Designing a minibinder against a bacterial CENP-V/GFA domain-containing protein

Target sequence: MSYSCQCPCGTTRYQIHGEPILRFYCHCTICQQQYQAPYVDVSLFKLSDVDWPEGQEITYSRFKRFGAVDRGRCPACDKPILSKMGKGDKAFAFLAARNCVNAGDLPPADMHVFYGTRTADVEDDLPKYNNVFSSRYAFIKRMMAGS

Starting binder sequence: GMQERKFRFGQQLLAIMKKNEPKDPEKRKEFREKMETAQLLFSIFVGDDDDDDDDDDDDESFKRDMRMFLDLLFEFLNFSREIQEEFLKLLEQQ

All structures were computer models of the target with its binder, and all binding outcomes were predicted from them rather than measured.

1. Binder Phe45 to Glu was paired with Phe76 to Tyr. Phe45, in helix 2, had rested on target Phe133, Tyr137 and Ile140, and Phe76, in helix 3, on target Lys141, Met144 and Ala145. With this pair, the binder ended up binding far worse in the prediction, so the starting design remained the incumbent. The variant could not be placed reliably on the target. Putting a charge against a hydrophobic patch was the likeliest cause, although the tyrosine may have contributed.

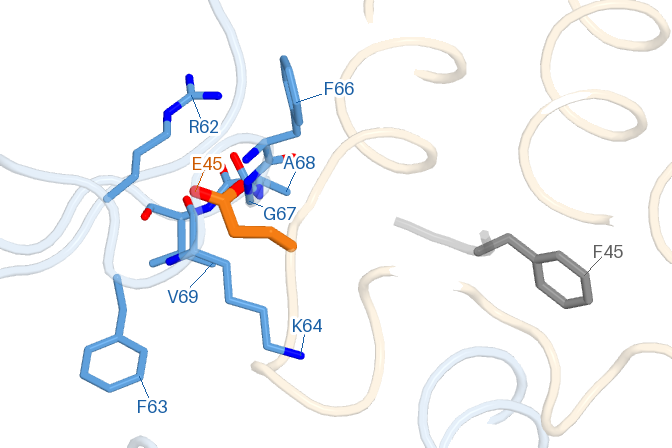
Phe45 to Glu, with the variant overlaid on the earlier pose, near target Lys64, Phe66 and Ala68 (old side chain gray, new one orange, target residues blue). Here and below, any dashes link polar atoms that lie close in one sampled model; the text goes by what most predictions agree on, which may be fewer bonds.

2. This step changed binder Thr37 to Phe and Asp54 to Leu. Thr37, in helix 2, had touched target Met144, while Asp54, in the acidic loop after that helix, had no lasting contact. The variant, modelled in complex with the target, seemed a weaker binder and was dropped. Phe37 reached target Lys90 as well as Met144, and Leu54 found no partner. Binder Leu41 lost target Ile140, suggesting that the bulky ring disturbed packing one turn along the helix.

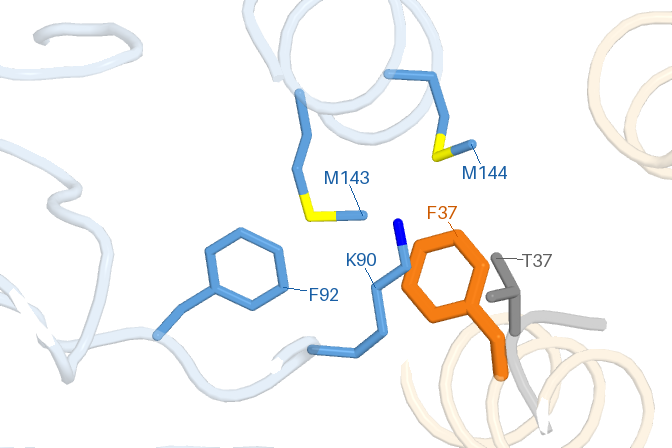
Thr37 to Phe, with target Lys90, Phe92, Met143 and Met144.

3. Binder Ile44 to Leu, Phe45 to Ala and Asp65 to Ser came together. Ile44, in helix 2, had sat among target Met85, Phe139, Ile140 and Met143; Phe45 had covered its aromatic patch; and Asp65, in helix 3, had touched target Phe133. Relative to the incumbent, the variant was predicted to bind worse. Leu44 and Ser65 kept their partners, but Ala45 made only a backbone hydrogen bond to target Arg136. Losing the ring's broad surface probably mattered most.

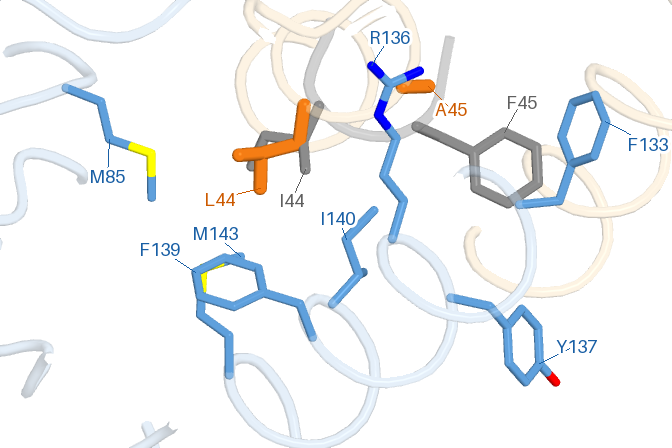
Ile44 to Leu and Phe45 to Ala, with target Met85, Phe133, Tyr137, Phe139 and Ile140.

4. Binder Asp56 to Pro, in the acidic loop, accompanied Phe87 to Met, in helix 4. Neither old residue had touched the target consistently. The pair improved predicted affinity, and this variant became the incumbent. The new residues also lacked steady contacts, though binder Phe45 gained a backbone hydrogen bond to target Arg136. Proline may have restrained the loop, but the contacts did not clearly explain the gain.

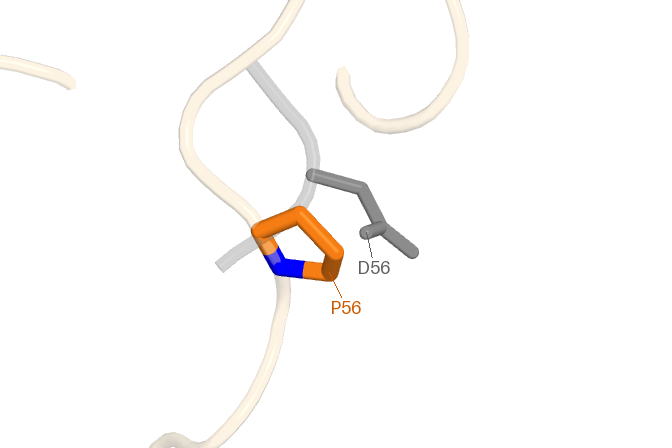
Asp56 to Pro, with no target residue near enough to draw.

5. Binder Gln3 to Thr, in helix 1, was combined with Asp51 to Leu, in the loop. The old residues had only grazed target Phe66 and Lys64, respectively. The binder ended up with about the same predicted affinity, and the incumbent stayed. Thr3 settled against target Phe66, and Leu51 against target Cys28, Ile30, Phe114 and Val132. The added packing brought no evident benefit, perhaps because fixing a flexible loop in place carried its own cost.

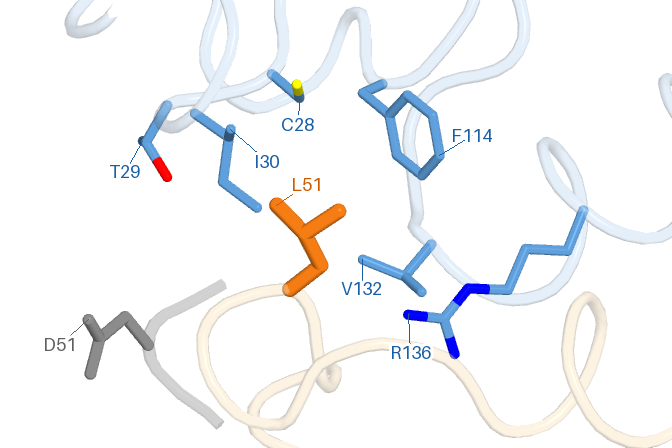
Asp51 to Leu, with the old binder overlaid on the new pose, near target Cys28, Ile30, Phe114 and Val132.

6. The binder substitutions were Asp49 to Asn, Asp51 to Tyr and Leu72 to Lys. The aspartates had brushed target Arg136 and Lys64, respectively, while Leu72, in helix 3, had lain across target Tyr137, Ile140 and Lys141. In the modelled complex, this appeared a far weaker binder. Asn49 and Tyr51 made only glancing contacts, Lys72 kept just target Tyr137, and binder Glu75 lost its salt bridge to target Lys141. The lysine plausibly both removed hydrophobic packing and repelled that positive charge.

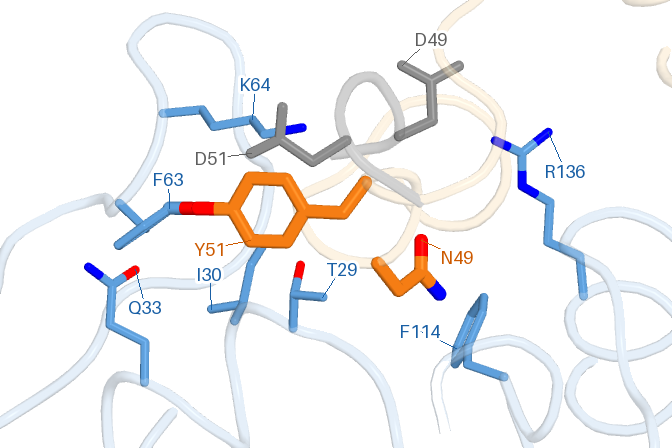
Asp51 to Tyr and Asp49 to Asn, with target Thr29, Ile30, Lys64 and Arg136.

7. Binder Ile44 to Thr came with Asp53 to His. Ile44 had occupied its hydrophobic pocket, and Asp53, in the loop, had skimmed target Val132. Compared with the incumbent, the variant was expected to bind far worse. Thr44 retained target Phe139 and Ile140 but lost Met85 and Met143, and His53 had no stable partner. A smaller side chain bearing a hydroxyl was probably a poor match for this nonpolar site.

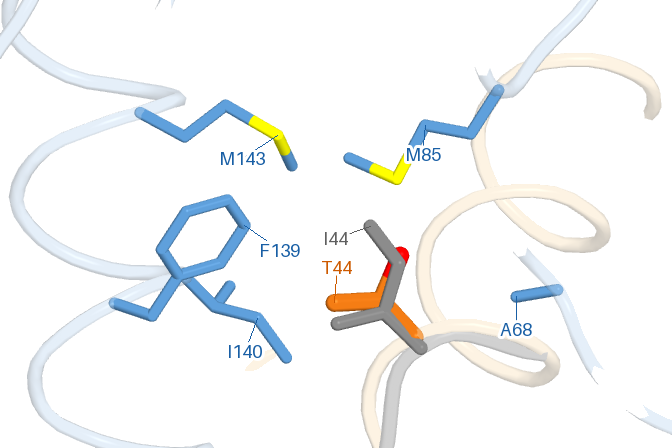
Ile44 to Thr, with target Met85, Phe139, Ile140 and Met143.

8. This step changed binder Ile44 to Met, in the same pocket, and Asp48 to Leu, at a loop position that had touched target Lys64. Together they weakened computed affinity. Met44 kept the pocket contacts, while Leu48 lay against target Arg136 and Phe139 and formed a backbone hydrogen bond to Arg136. Binder Val46 lost its own bond to that arginine, and binder Met68 and Leu72 lost target Tyr137 and Lys141, respectively. Accommodating the pair may have loosened helix 3.

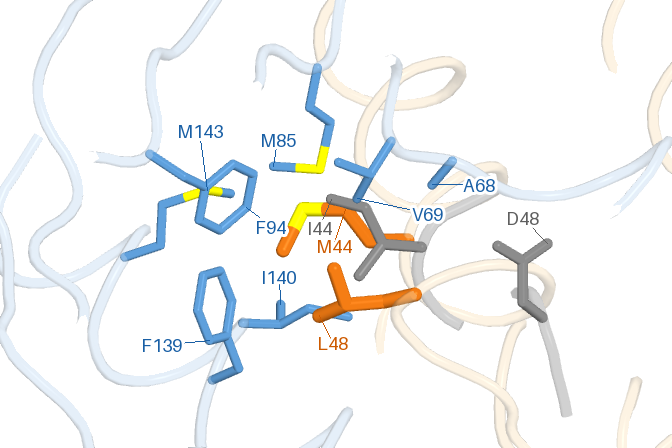
Ile44 to Met and Asp48 to Leu, with target Ala68, Met85, Phe139, Ile140 and Met143.

9. Binder Thr37 to Ser and Leu40 to Glu both fell in helix 2. Thr37 had lightly touched target Lys90 and Met144, and Leu40 had rested on target Gly86 and Phe92. As for predicted binding, the variant ended up worse. Ser37 formed a hydrogen bond to target Lys90, but Glu40 only grazed target Gly86 and Lys87. The new bond apparently could not repay the loss of leucine's packing against an aromatic ring.

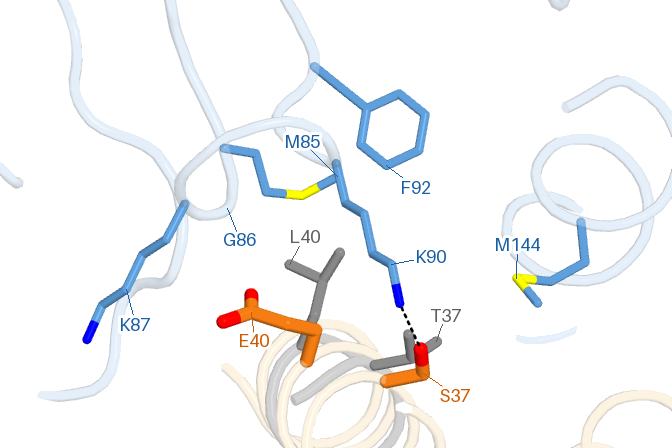
Leu40 to Glu and Thr37 to Ser, with target Gly86, Lys87, Lys90 and Phe92.

10. Binder Asp65 to Glu was paired with Phe76 to Met. Asp65 had touched target Phe133, and Phe76 target Lys141 and Met144. Modelled with the target, the variant seemed a weaker binder. Both new residues kept those partners, and polar contacts appeared elsewhere, but binder Met68 lost target Tyr137 and binder Leu72 lost target Lys141. Flexible methionine may have braced helix 3 less well than the ring, though the two substitutions were not separated.

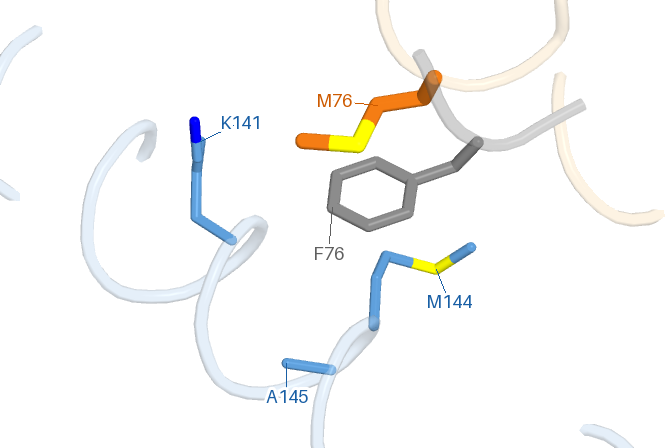
Phe76 to Met, with target Lys141, Met144 and Ala145.

11. Binder Asp65 to Leu came with Ser80 to Pro. Asp65 had lain against target Phe133, while Ser80, in the loop after helix 3, had no regular contact. Relative to the incumbent, the variant was predicted to bind better, and it was carried forward. Leu65 still met target Phe133, and Pro80 found no partner. The backbone hydrogen bond to target Arg136 passed from binder Val46 to Gly47, and binder Asp48 engaged target Phe66. Leucine probably suited the aromatic neighbour better than a carboxylate, although proline's stiffness may also have helped.

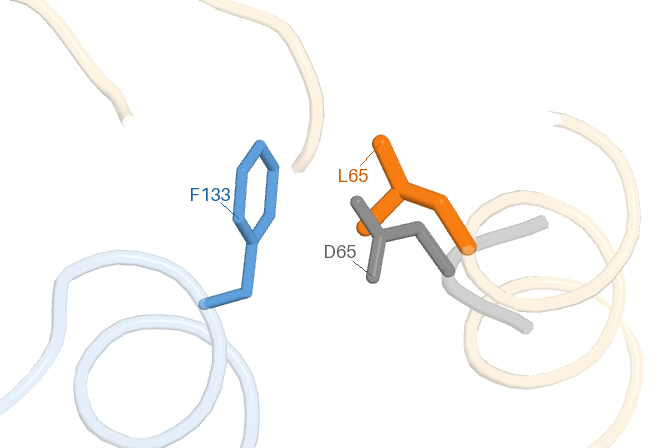
Asp65 to Leu, with target Phe133.

12. The binder substitutions were Leu40 to Ile, Leu41 to Gly and Gly47 to Asn. Leu40 had touched target Gly86 and Phe92, Leu41 had covered target Ile140 and Met144, and the Gly47 backbone had bonded to target Arg136. The combination greatly weakened predicted affinity. Ile40 broadened its contacts and Asn47 added target Ala68, but Gly41 scarcely reached the target, and binder Thr37 lost target Met144. Glycine likely left a cavity and destabilized helix 2.

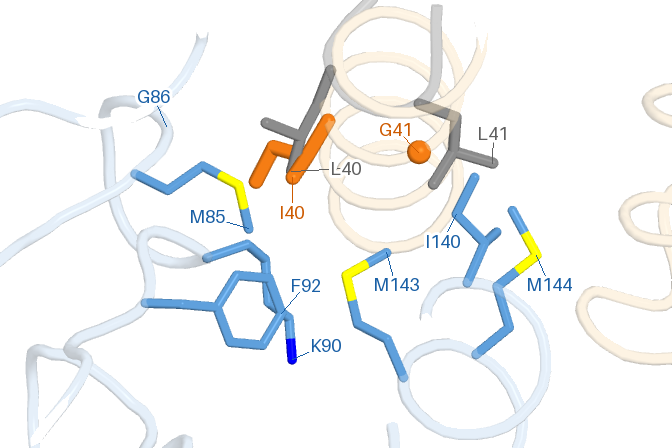
Leu40 to Ile and Leu41 to Gly, with target Met85, Phe92, Ile140 and Met144.

13. This step changed binder Lys6 to Met, Asp50 to Gly and Asp55 to Glu. Lys6, in helix 1, and Asp55, in the loop, had brushed target Phe133; Asp50 had touched target Cys28 and Phe114 and formed a salt bridge with target Arg136. The binder ended up binding better in the prediction and became the incumbent. Met6 and Glu55 both pressed against target Phe133, and the Gly50 backbone bonded to target Lys64. Binder Asp51 gained hydrogen bonds to target Thr29 and Thr117. Fuller coverage of the ring and a rearranged loop may together have outweighed the lost salt bridge.

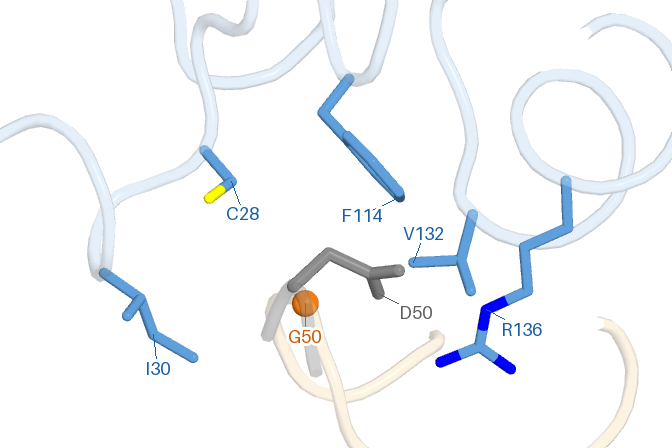
Asp50 to Gly, with target Cys28, Ile30, Phe114, Val132 and Arg136.

14. Binder Ile44 to Phe was combined with Gly50 to Tyr. Ile44 had filled its usual pocket, and Gly50 had bonded to target Lys64. The modelled variant appeared a weaker binder. Phe44 picked up target Arg136 but lost Met143, and binder Thr37 lost target Met144. Tyr50 reached target Cys28, Phe114, Val132 and Thr117, while binder Asp49 and Asp51 lost contacts. The larger rings may have displaced neighbours that already fitted.

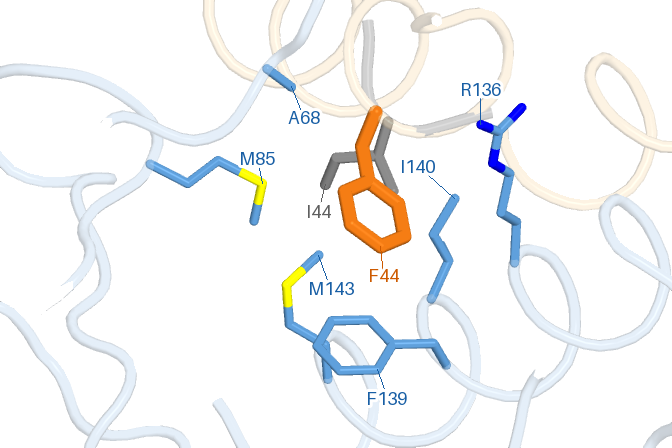
Ile44 to Phe, with target Met85, Arg136, Phe139, Ile140 and Met143.

15. Binder Phe45 to Leu came with Asp48 to Asn. Phe45 had covered target Phe133, Tyr137 and Ile140, and Asp48 had touched target Lys64 and Phe66. Against the incumbent, the variant was expected to bind worse. Leu45 kept target Phe133 and Ile140 but no longer reached Tyr137, while Asn48 traded target Phe66 for a hydrogen bond to the backbone of target Gly67. Hydrophobicity alone seemed insufficient at position 45, though the loop change may have shared the cost.

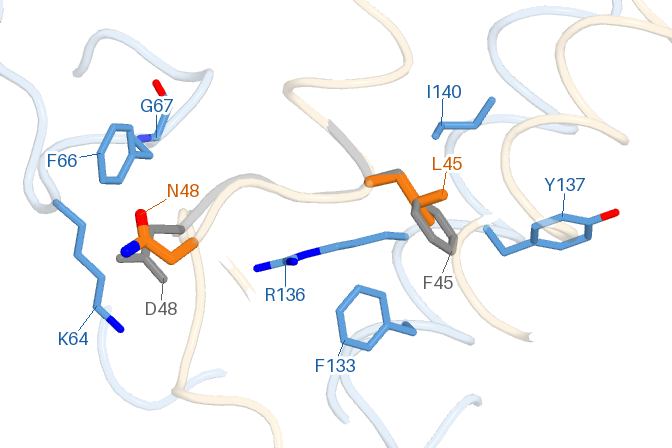
Asp48 to Asn and Phe45 to Leu, with target Lys64, Phe66, Gly67, Phe133 and Tyr137.

16. The binder substitutions were Gln3 to Ala, Leu41 to Ile and Phe45 to Ile. Gln3 had skimmed target Phe66, Leu41 had touched target Ile140 and Met144, and Phe45 had held its aromatic patch. Together they sharply reduced computed affinity. Ala3 and Ile41 kept their partners, whereas Ile45 lost both target Phe133 and Tyr137, and binder Met6 lost that phenylalanine too. Missing aromatic packing was the likely cause, perhaps compounded by adding two beta-branched residues to a helix.

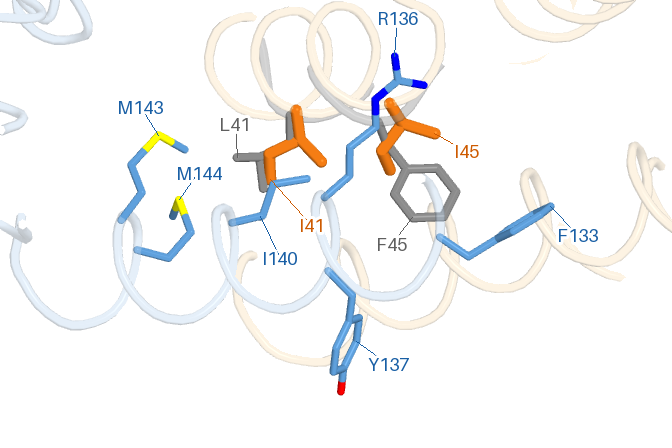
Phe45 to Ile and Leu41 to Ile, with target Phe133, Tyr137, Ile140 and Met144.

The best design came from step 13 and was predicted to bind far better than the start. It carried Lys6 to Met, Asp50 to Gly, Asp55 to Glu, Asp56 to Pro, Asp65 to Leu, Ser80 to Pro and Phe87 to Met.

Final binder sequence: GMQERMFRFGQQLLAIMKKNEPKDPEKRKEFREKMETAQLLFSIFVGDDGDDDDEPDDDESFKRLMRMFLDLLFEFLNFPREIQEEMLKLLEQQ

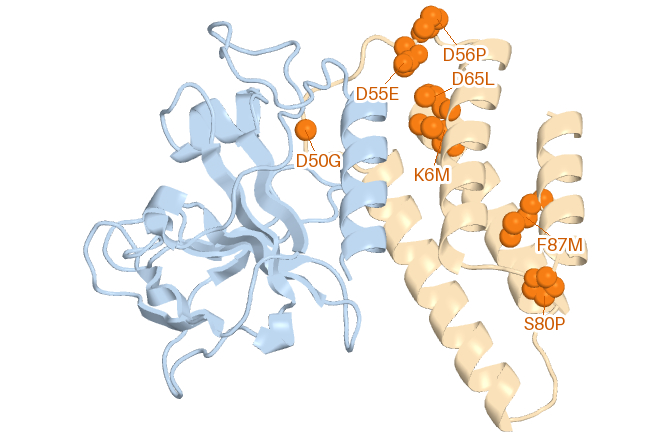
The whole final complex, with the target pale blue, the binder pale orange and side chains that differ from the start as orange spheres.

The predictions favored a hydrophobic face on binder helices 2 and 3, laid against the target's helical stretch from Phe133 to Ala145. Since substitutions always came in groups, each position's preference was an inference. On the binder, position 45 did best with phenylalanine's ring, and position 44 with isoleucine rather than leucine, threonine, methionine or phenylalanine. Leucines at 40, 41 and 72 and phenylalanine at 76 completed the face, with Glu75 pairing with target Lys141.

Around that core, the predictions favored nonpolar side chains at binder positions 6 and 65 beside target Phe133, backbone hydrogen bonds to target Arg136, and a polar loop with glycines at 47 and 50. Loop prolines outside the interface accompanied gains. The models argued against charged, polar or undersized residues in the core, and against extra bulk that won new contacts at the expense of established packing.